Side-chain changes in a minibinder against a TRCF domain-containing protein

A single phenylalanine is the only aromatic residue at the site examined here, on a TRCF domain-containing protein from Gammaproteobacteria. It lies in a strand, and the site also takes in a largely nonpolar helix face and nearby loops. All structures were predicted, and every binding outcome was computed from them rather than measured.

Target sequence, possibly one domain of the protein: MLREPAQNLFHITELKLEANALGIKKIDFGRHGGRILFGAKPNVDVEKIIALIQGEPKVYKMEGGDKLRVIKEMAEGEERVKTLGKILEMLV

Starting minibinder, 91 residues: SLMEVYRALQPLAEKYGLNIKARRKRIRGRIVDIFDAVFNVPDEEDPADYINRIIEDAKRVIKRVAGLEASAWPKKLGGRRYILSVWYVHN

Backbone model:
């Protein structure tokens, strides 16, 4: 949403706090998708990772055991924030 | 079968000092086999390298026995102790 930069900043900050609580080390989203890098102690049960991937197997894939690949067109920043929010909600 | 894969993984359990438990779950309408391996990384080994070798060996065994592509989810439990979950989805 172009009109609400301050609202997006608050929402992004909340998402970063949620991601940190799950043990996420880095989030690298771009126009054509991205990756979520987990630390050594992810606070995420394997069954939740499996459920996320099996819900949309063309969108989500595991890479190397520590990265979640996200294959999705996210041209706008709001789309990236929304996608991250959905992922974090499914992993909690 | 779950037990065929479990038995085929036992040489890896001996090689790497793994305590393996197997379970079968229905997740999002599909049957998933999950193998949880608990182990300590030897002091002289780099944890990332050691874990990667276990993952690749486990994927190879699973591909050979079940014909399926496996995924892995490692977690540090503390110190040099880890749990590694290796899983695949049945067709």
């Amino acid at each position: 949403m172009l009109r609400e930069p301050a609202q997006n900043l608050f929402h992004i900050t909340e998402l970063k706090l949620e991601a940190n609580a799950l043990g996420i080390k880095k989030i690298d989203f771009g126009r054509h998708g991205g990756r979520i890098l987990f630390g050594a102690k992810p606070n995420v049960d394997v069954e939740k990772i499996i459920a996320l991937i099996q819900g949309e197997p063309k969108v989500y894939k595991m890479e190397g055991g520590d990265k979640l690949r996200v294959i999705k067109e996210m041209a706008e920043g709001e789309e990236r924030v929304k996608t991250l929010g959905k992922i974090l909600e499914m992993l909690v | 079968s779950l037990m065929e894969v479990y038995r085929a993984l036992q040489p890896l359990a001996e090689k790497y000092g793994l305590n393996i438990k197997a379970r079968r779950k229905r997740i999002r309408g599909r049957i998933v086999d999950i193998f949880d391996a608990v182990f300590n990384v030897p002091d002289e080994e780099d944890p990332a390298d050691y874990i990667n070798r276990i993952i690749e060996d486990a994927k190879r065994v699973i591909k050979r026995v079940a014909g399926l592509e496996a995924s892995a989810w490692p977690k540090k439990l503390g110190g040099r102790r880890y749990i590694l979950s290796v899983w695949y989805v049945h067709n």

Each variant was made from, and compared with, the best design so far, termed the incumbent. All changes were in the binder, which met the target mainly through four strands.

The first change was W73F, in the third strand. The tryptophan had packed against target F38, P42, V44, V46, I49 and M62 and hydrogen-bonded to the V44 backbone. As a result of W73F, predicted affinity increased greatly, and the variant became the incumbent. F73 retained F38, P42, V46 and I49, while binder K75 took over the bond to V44 and binder W87 gained target V46 and I49. The smaller ring probably suited this hydrophobic patch and let its neighbors settle.

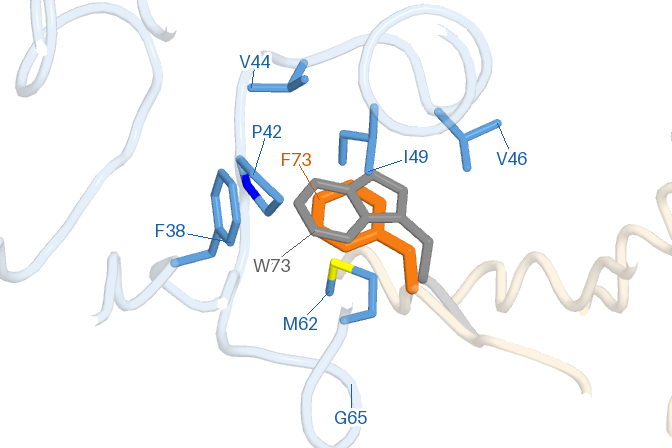
W73F near target F38, P42, V46 and I49, with the old side chain gray, the new one orange and target residues blue. Each close-up shows one of several predicted models, with close polar atoms joined by dashes; a bond that most other predictions lack is treated as absent in the text.

S71F replaced a third-strand serine that rested on target M62. With S71F in place, modelled binding fell. F71 found no stable contact, and M62 lost binder W87 while gaining F73. The ring may have been too bulky for the serine's place.

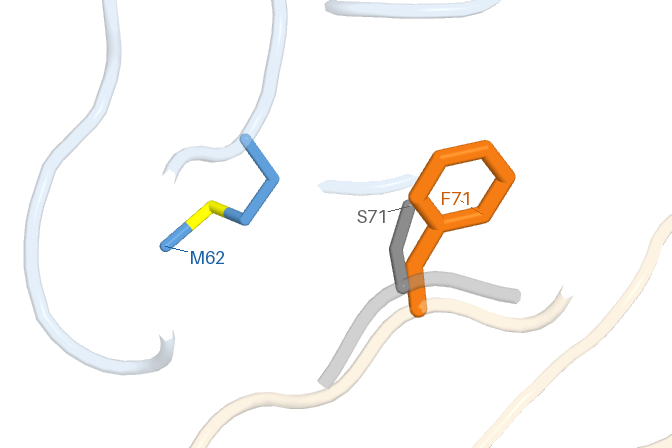
S71F beside target M62.

F73L was combined with W87Y, in the fourth strand. F73 had covered target F38, P42, V46 and I49, and W87 had covered V46, I49, I50 and M62. What the pair did was sharply reduce predicted binding. No reliable complex emerged. Shrinking both residues may have left the patch underfilled, but their separate effects were unresolved.

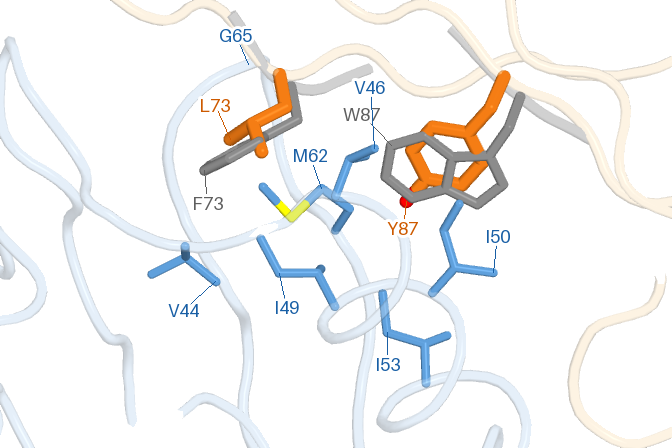
F73L and W87Y near target V46, I49, I50 and M62.

R24T altered a first-strand residue with no persistent target contact, and the accompanying P74A removed a third-strand proline lying against target G65. Together they greatly strengthened predicted binding to the target, and both entered the incumbent alongside F73. T24 also stayed clear of the target, whereas A74 formed a backbone-to-backbone hydrogen bond with G65, and binder I55 reached target G64. Alanine has the backbone NH that proline lacks, which offers a plausible explanation, although neither change was tested alone.

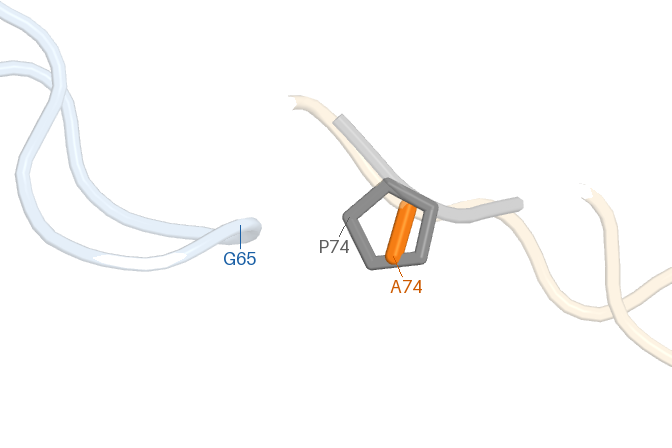
P74A beside target G65.

F73H and W87V replaced the two rings covering the target's hydrophobic patch, including V46 and I49. As a result, computed affinity decreased steeply. The binder could not be placed with confidence. A more polar ring and a much shorter side chain presumably covered this surface poorly, though either could have been responsible.

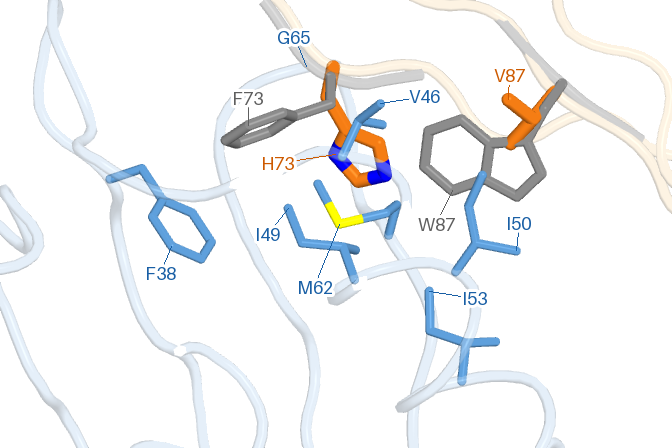
F73H and W87V, overlaid on the earlier pose, near target F38, V46, I49 and I50.

F73Q changed only the ring that contacted target F38, P42, V46 and I49. With F73Q in place, predicted binding fell a long way. Glutamine kept just V46 and I49, and binder S71 lost target M62. A flexible polar amide was probably a poor substitute for a flat nonpolar ring.

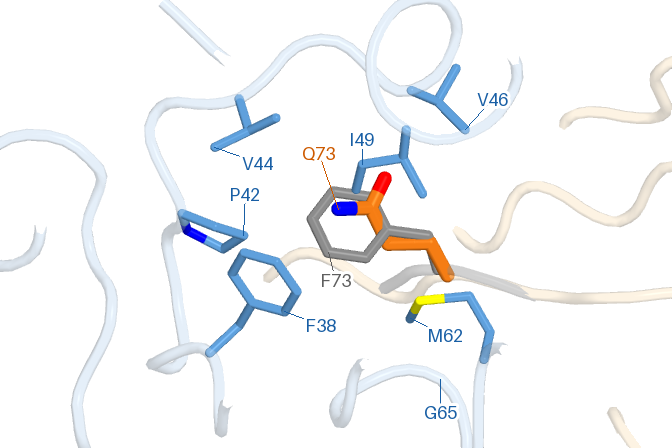
F73Q among target F38, P42, V46 and I49.

R30Q replaced a second-strand arginine that only grazed target Q54. The change left modelled binding about as it was and was not kept. Q30 hydrogen-bonded to Q54, but binder R28 lost its bond to the target A51 backbone, so the two effects may have cancelled.

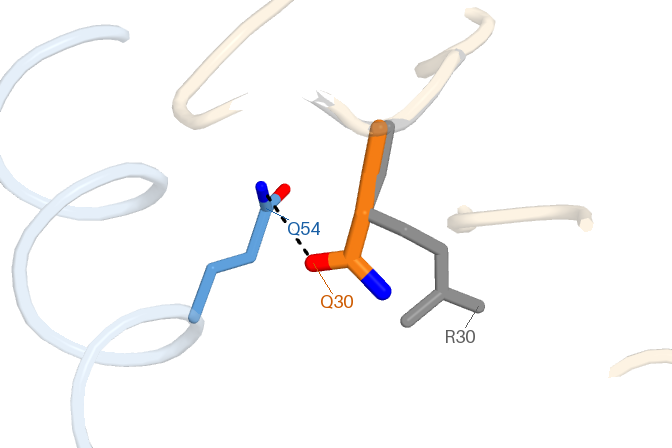
R30Q beside target Q54.

A72Q and K76F both lay in the third strand. A72 had brushed target M62, G64 and G65, while K76 had packed on A40 and K41 and shared a backbone hydrogen bond with A40. The pair greatly weakened predicted binding to the target. Q72 gained a hydrogen bond to the G64 backbone, and F76 kept the packing but lost the bond to A40. Binder S71 and W87 also lost target M62. Added bulk may have shifted the strand, though neither change could be singled out.

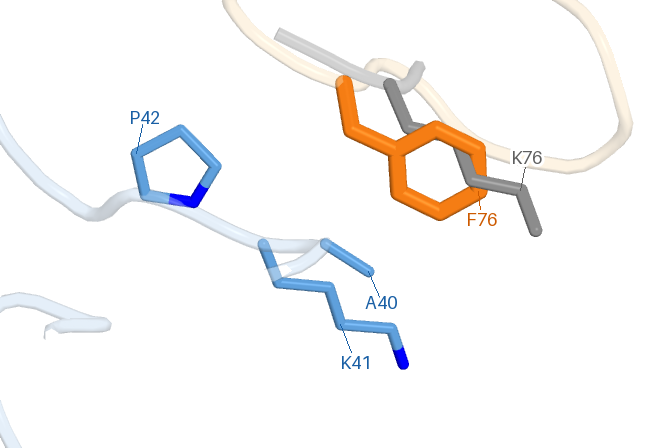
K76F near target A40, K41 and P42.

W87Y was paired with V89L in the fourth strand, where W87 had spanned target V46, I49, I50 and M62 and V89 had touched Q54. As a result, expected affinity decreased sharply. L89 still met Q54, but Y87 reached only V46 and I50. Tyrosine's smaller, more polar ring was a likely cause, without excluding a cost from V89L.

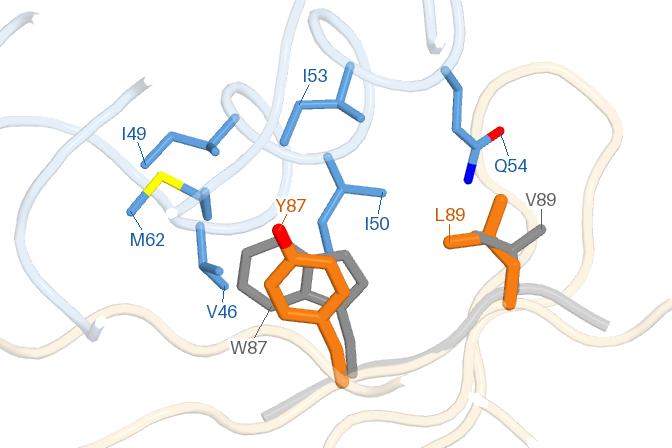
W87Y and V89L near target V46, I49, I50, Q54 and M62.

R28L was introduced with K75Q. R28, in a binder loop, had lain against target A51, Q54 and G55 and hydrogen-bonded to the A51 backbone. K75 had packed on target P42 and bonded to the V44 backbone. With both in place, predicted binding fell heavily. The binder adopted a different pose, with L28 on target F38, P42, V46 and M62 and backbone-bonded to G65, and Q75 hardly reaching G55. The new leucine appeared to compete for the patch normally occupied by F73.

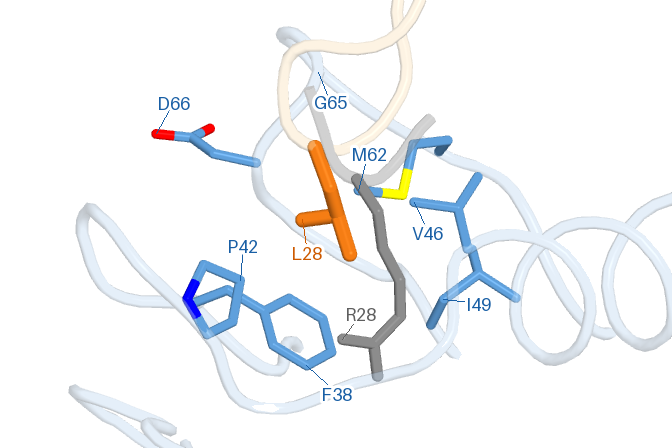
R28L near target F38, P42, V46 and M62, with the old binder overlaid on the new pose.

R28L was then made alone, again removing the arginine from target A51, Q54 and G55. What it did was reduce computed binding by a wide margin. The pose shifted again and L28 made the same new contacts, so K75Q was not needed for the loss. An exposed hydrophobic loop residue seemed to invite a poorer docking mode.

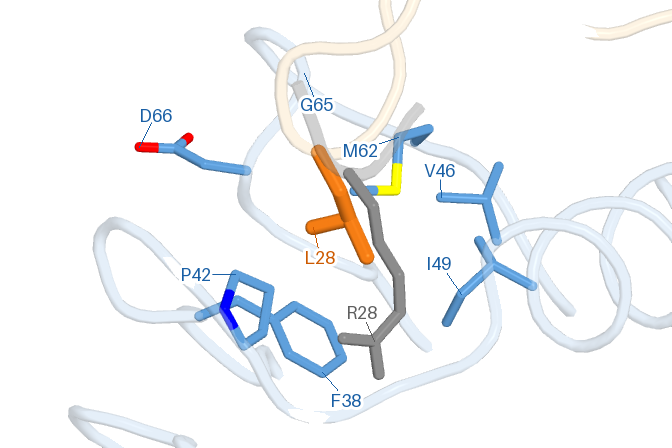
R28L alone near target F38, P42, V46 and M62, with the old binder overlaid on the new pose.

R28W and K76W replaced the basic residues lying against target A51, Q54 and G55 and against A40 and K41, respectively. They severely weakened predicted binding to the target. No dependable pose was found. Large nonpolar rings may have been ill suited to either edge of the interface.

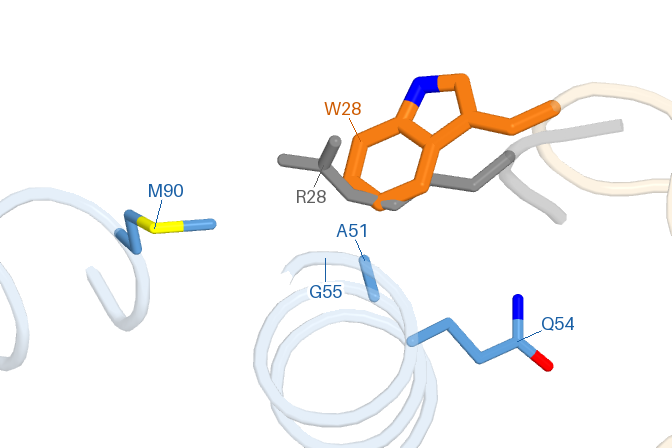
R28W, overlaid on the earlier pose, near target A51, Q54 and G55.

R28K substituted lysine for the same arginine beside target A51, Q54 and G55. After R28K, predicted affinity roughly held, and the incumbent stayed. K28 packed on A51 and Q54 without the hydrogen bond, suggesting that a long, charged side chain mattered more than that bond.

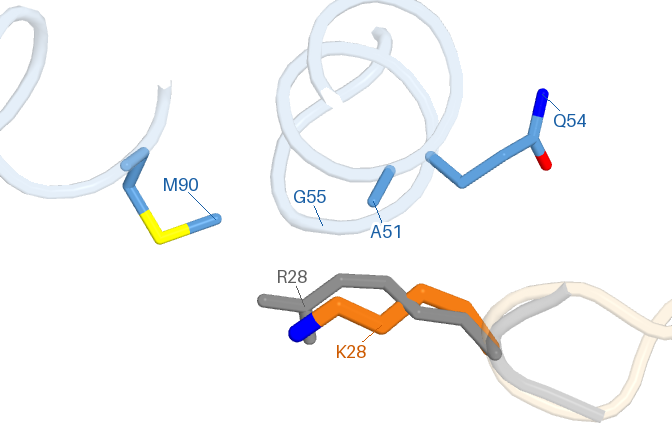
R28K near target A51, Q54 and G55.

I27V was combined with G78L. First-strand I27 had packed on target E47, I50 and A51, with its backbone bonded to Q54, and third-strand G78 had skimmed K41. With both in place, modelled binding stayed about level, and neither was retained. V27 kept only I50 and A51, L78 made no lasting contact, and the backbone of binder L77 bonded to target K41. The retained packing may have sufficed, or the new bond may have offset the losses.

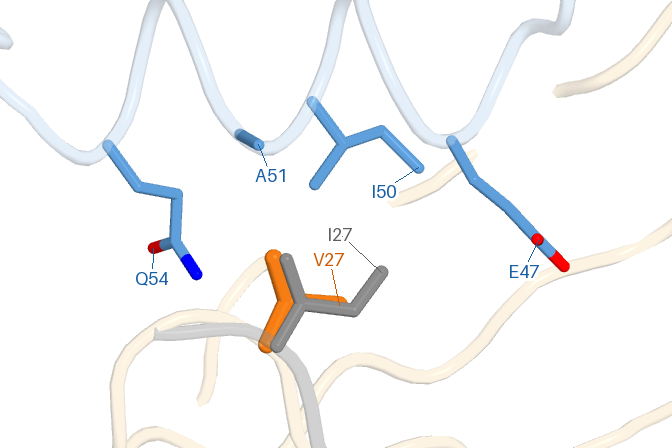
I27V near target E47, I50, A51 and Q54.

I34T changed a second-strand isoleucine that packed on target I50. What it did was markedly reduce predicted binding. T34 scarcely reached I50, and target E47 lost its salt bridge with binder R23 and its packing with K25 and I27. The shorter, polar residue probably loosened the neighboring strand's hold on the helix.

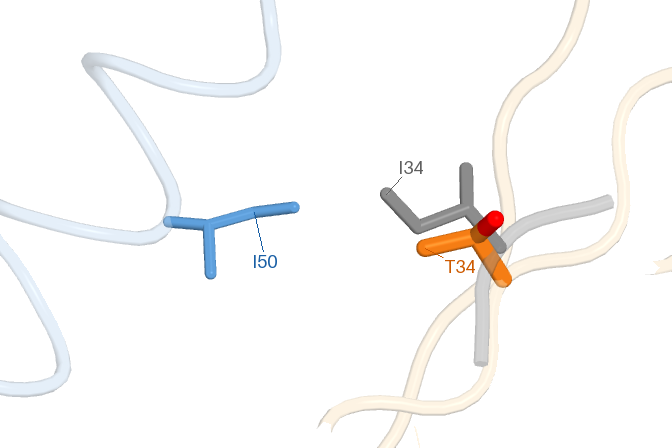
I34T beside target I50.

I27L and V32W altered first- and second-strand residues that both packed on target I50, with I27 also touching E47 and A51. The pair greatly weakened expected binding to the target. L27 lost E47, while W32 kept I50 and gained packing and a hydrogen bond with Q54. Binder K25 lost its salt bridge to E47, and R28 lost A51. Crowding by tryptophan was plausible, but was not separated from the effect of leucine.

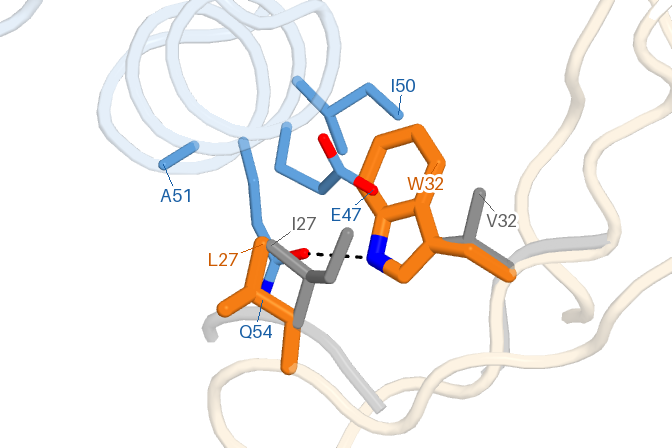
I27L and V32W near target E47, I50, A51 and Q54.

F73I put a branched aliphatic residue in place of the ring on target F38, P42, V46 and I49. As a result of F73I, predicted affinity decreased, and the incumbent stood. I73 kept F38 and V46 and gained M62, but lost P42 and I49. The loss was milder than with glutamine, suggesting that both nonpolar character and ring shape counted.

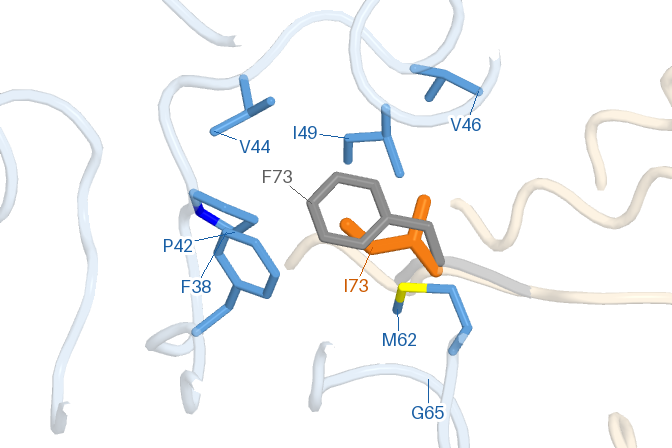
F73I among target F38, P42, V46, I49 and M62.

The best design overall carried R24T, W73F and P74A. It had a confidently modelled interface and was predicted to bind far better than the start.

Final sequence: SLMEVYRALQPLAEKYGLNIKARTKRIRGRIVDIFDAVFNVPDEEDPADYINRIIEDAKRVIKRVAGLEASAFAKKLGGRRYILSVWYVHN

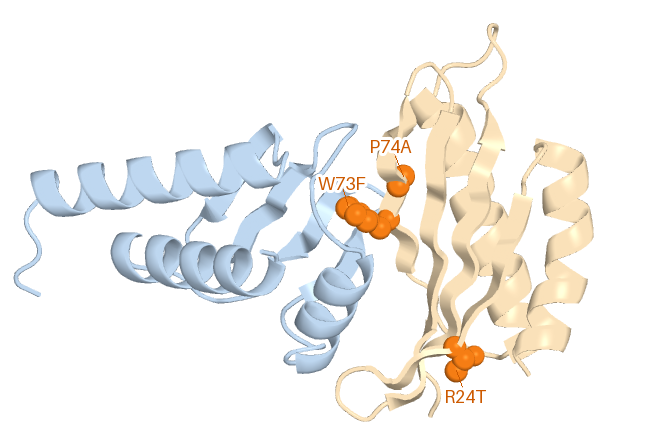
The final complex, with the target pale blue, the binder pale orange and side chains that differ from the start as orange spheres.

The predictions favored close nonpolar coverage of target F38, P42, V46, I49, I50 and M62. In the binder, this meant phenylalanine at 73, isoleucine at 34 and probably tryptophan at 87, which was only ever changed in combination. Around this core, they favored arginine or lysine at 28, a small residue at 71 and, less certainly, alanine at 74 to bond with the target G65 backbone. The best design also kept salt bridges from binder R23 and K25 to target E47, and hydrogen bonds from K75 and K76 to the target V44 and A40 backbones. The predictions disfavored polar residues at 34 and 73, leucine at 28, and variants placing large rings at 32, 71 or 76, even where new hydrogen bonds appeared.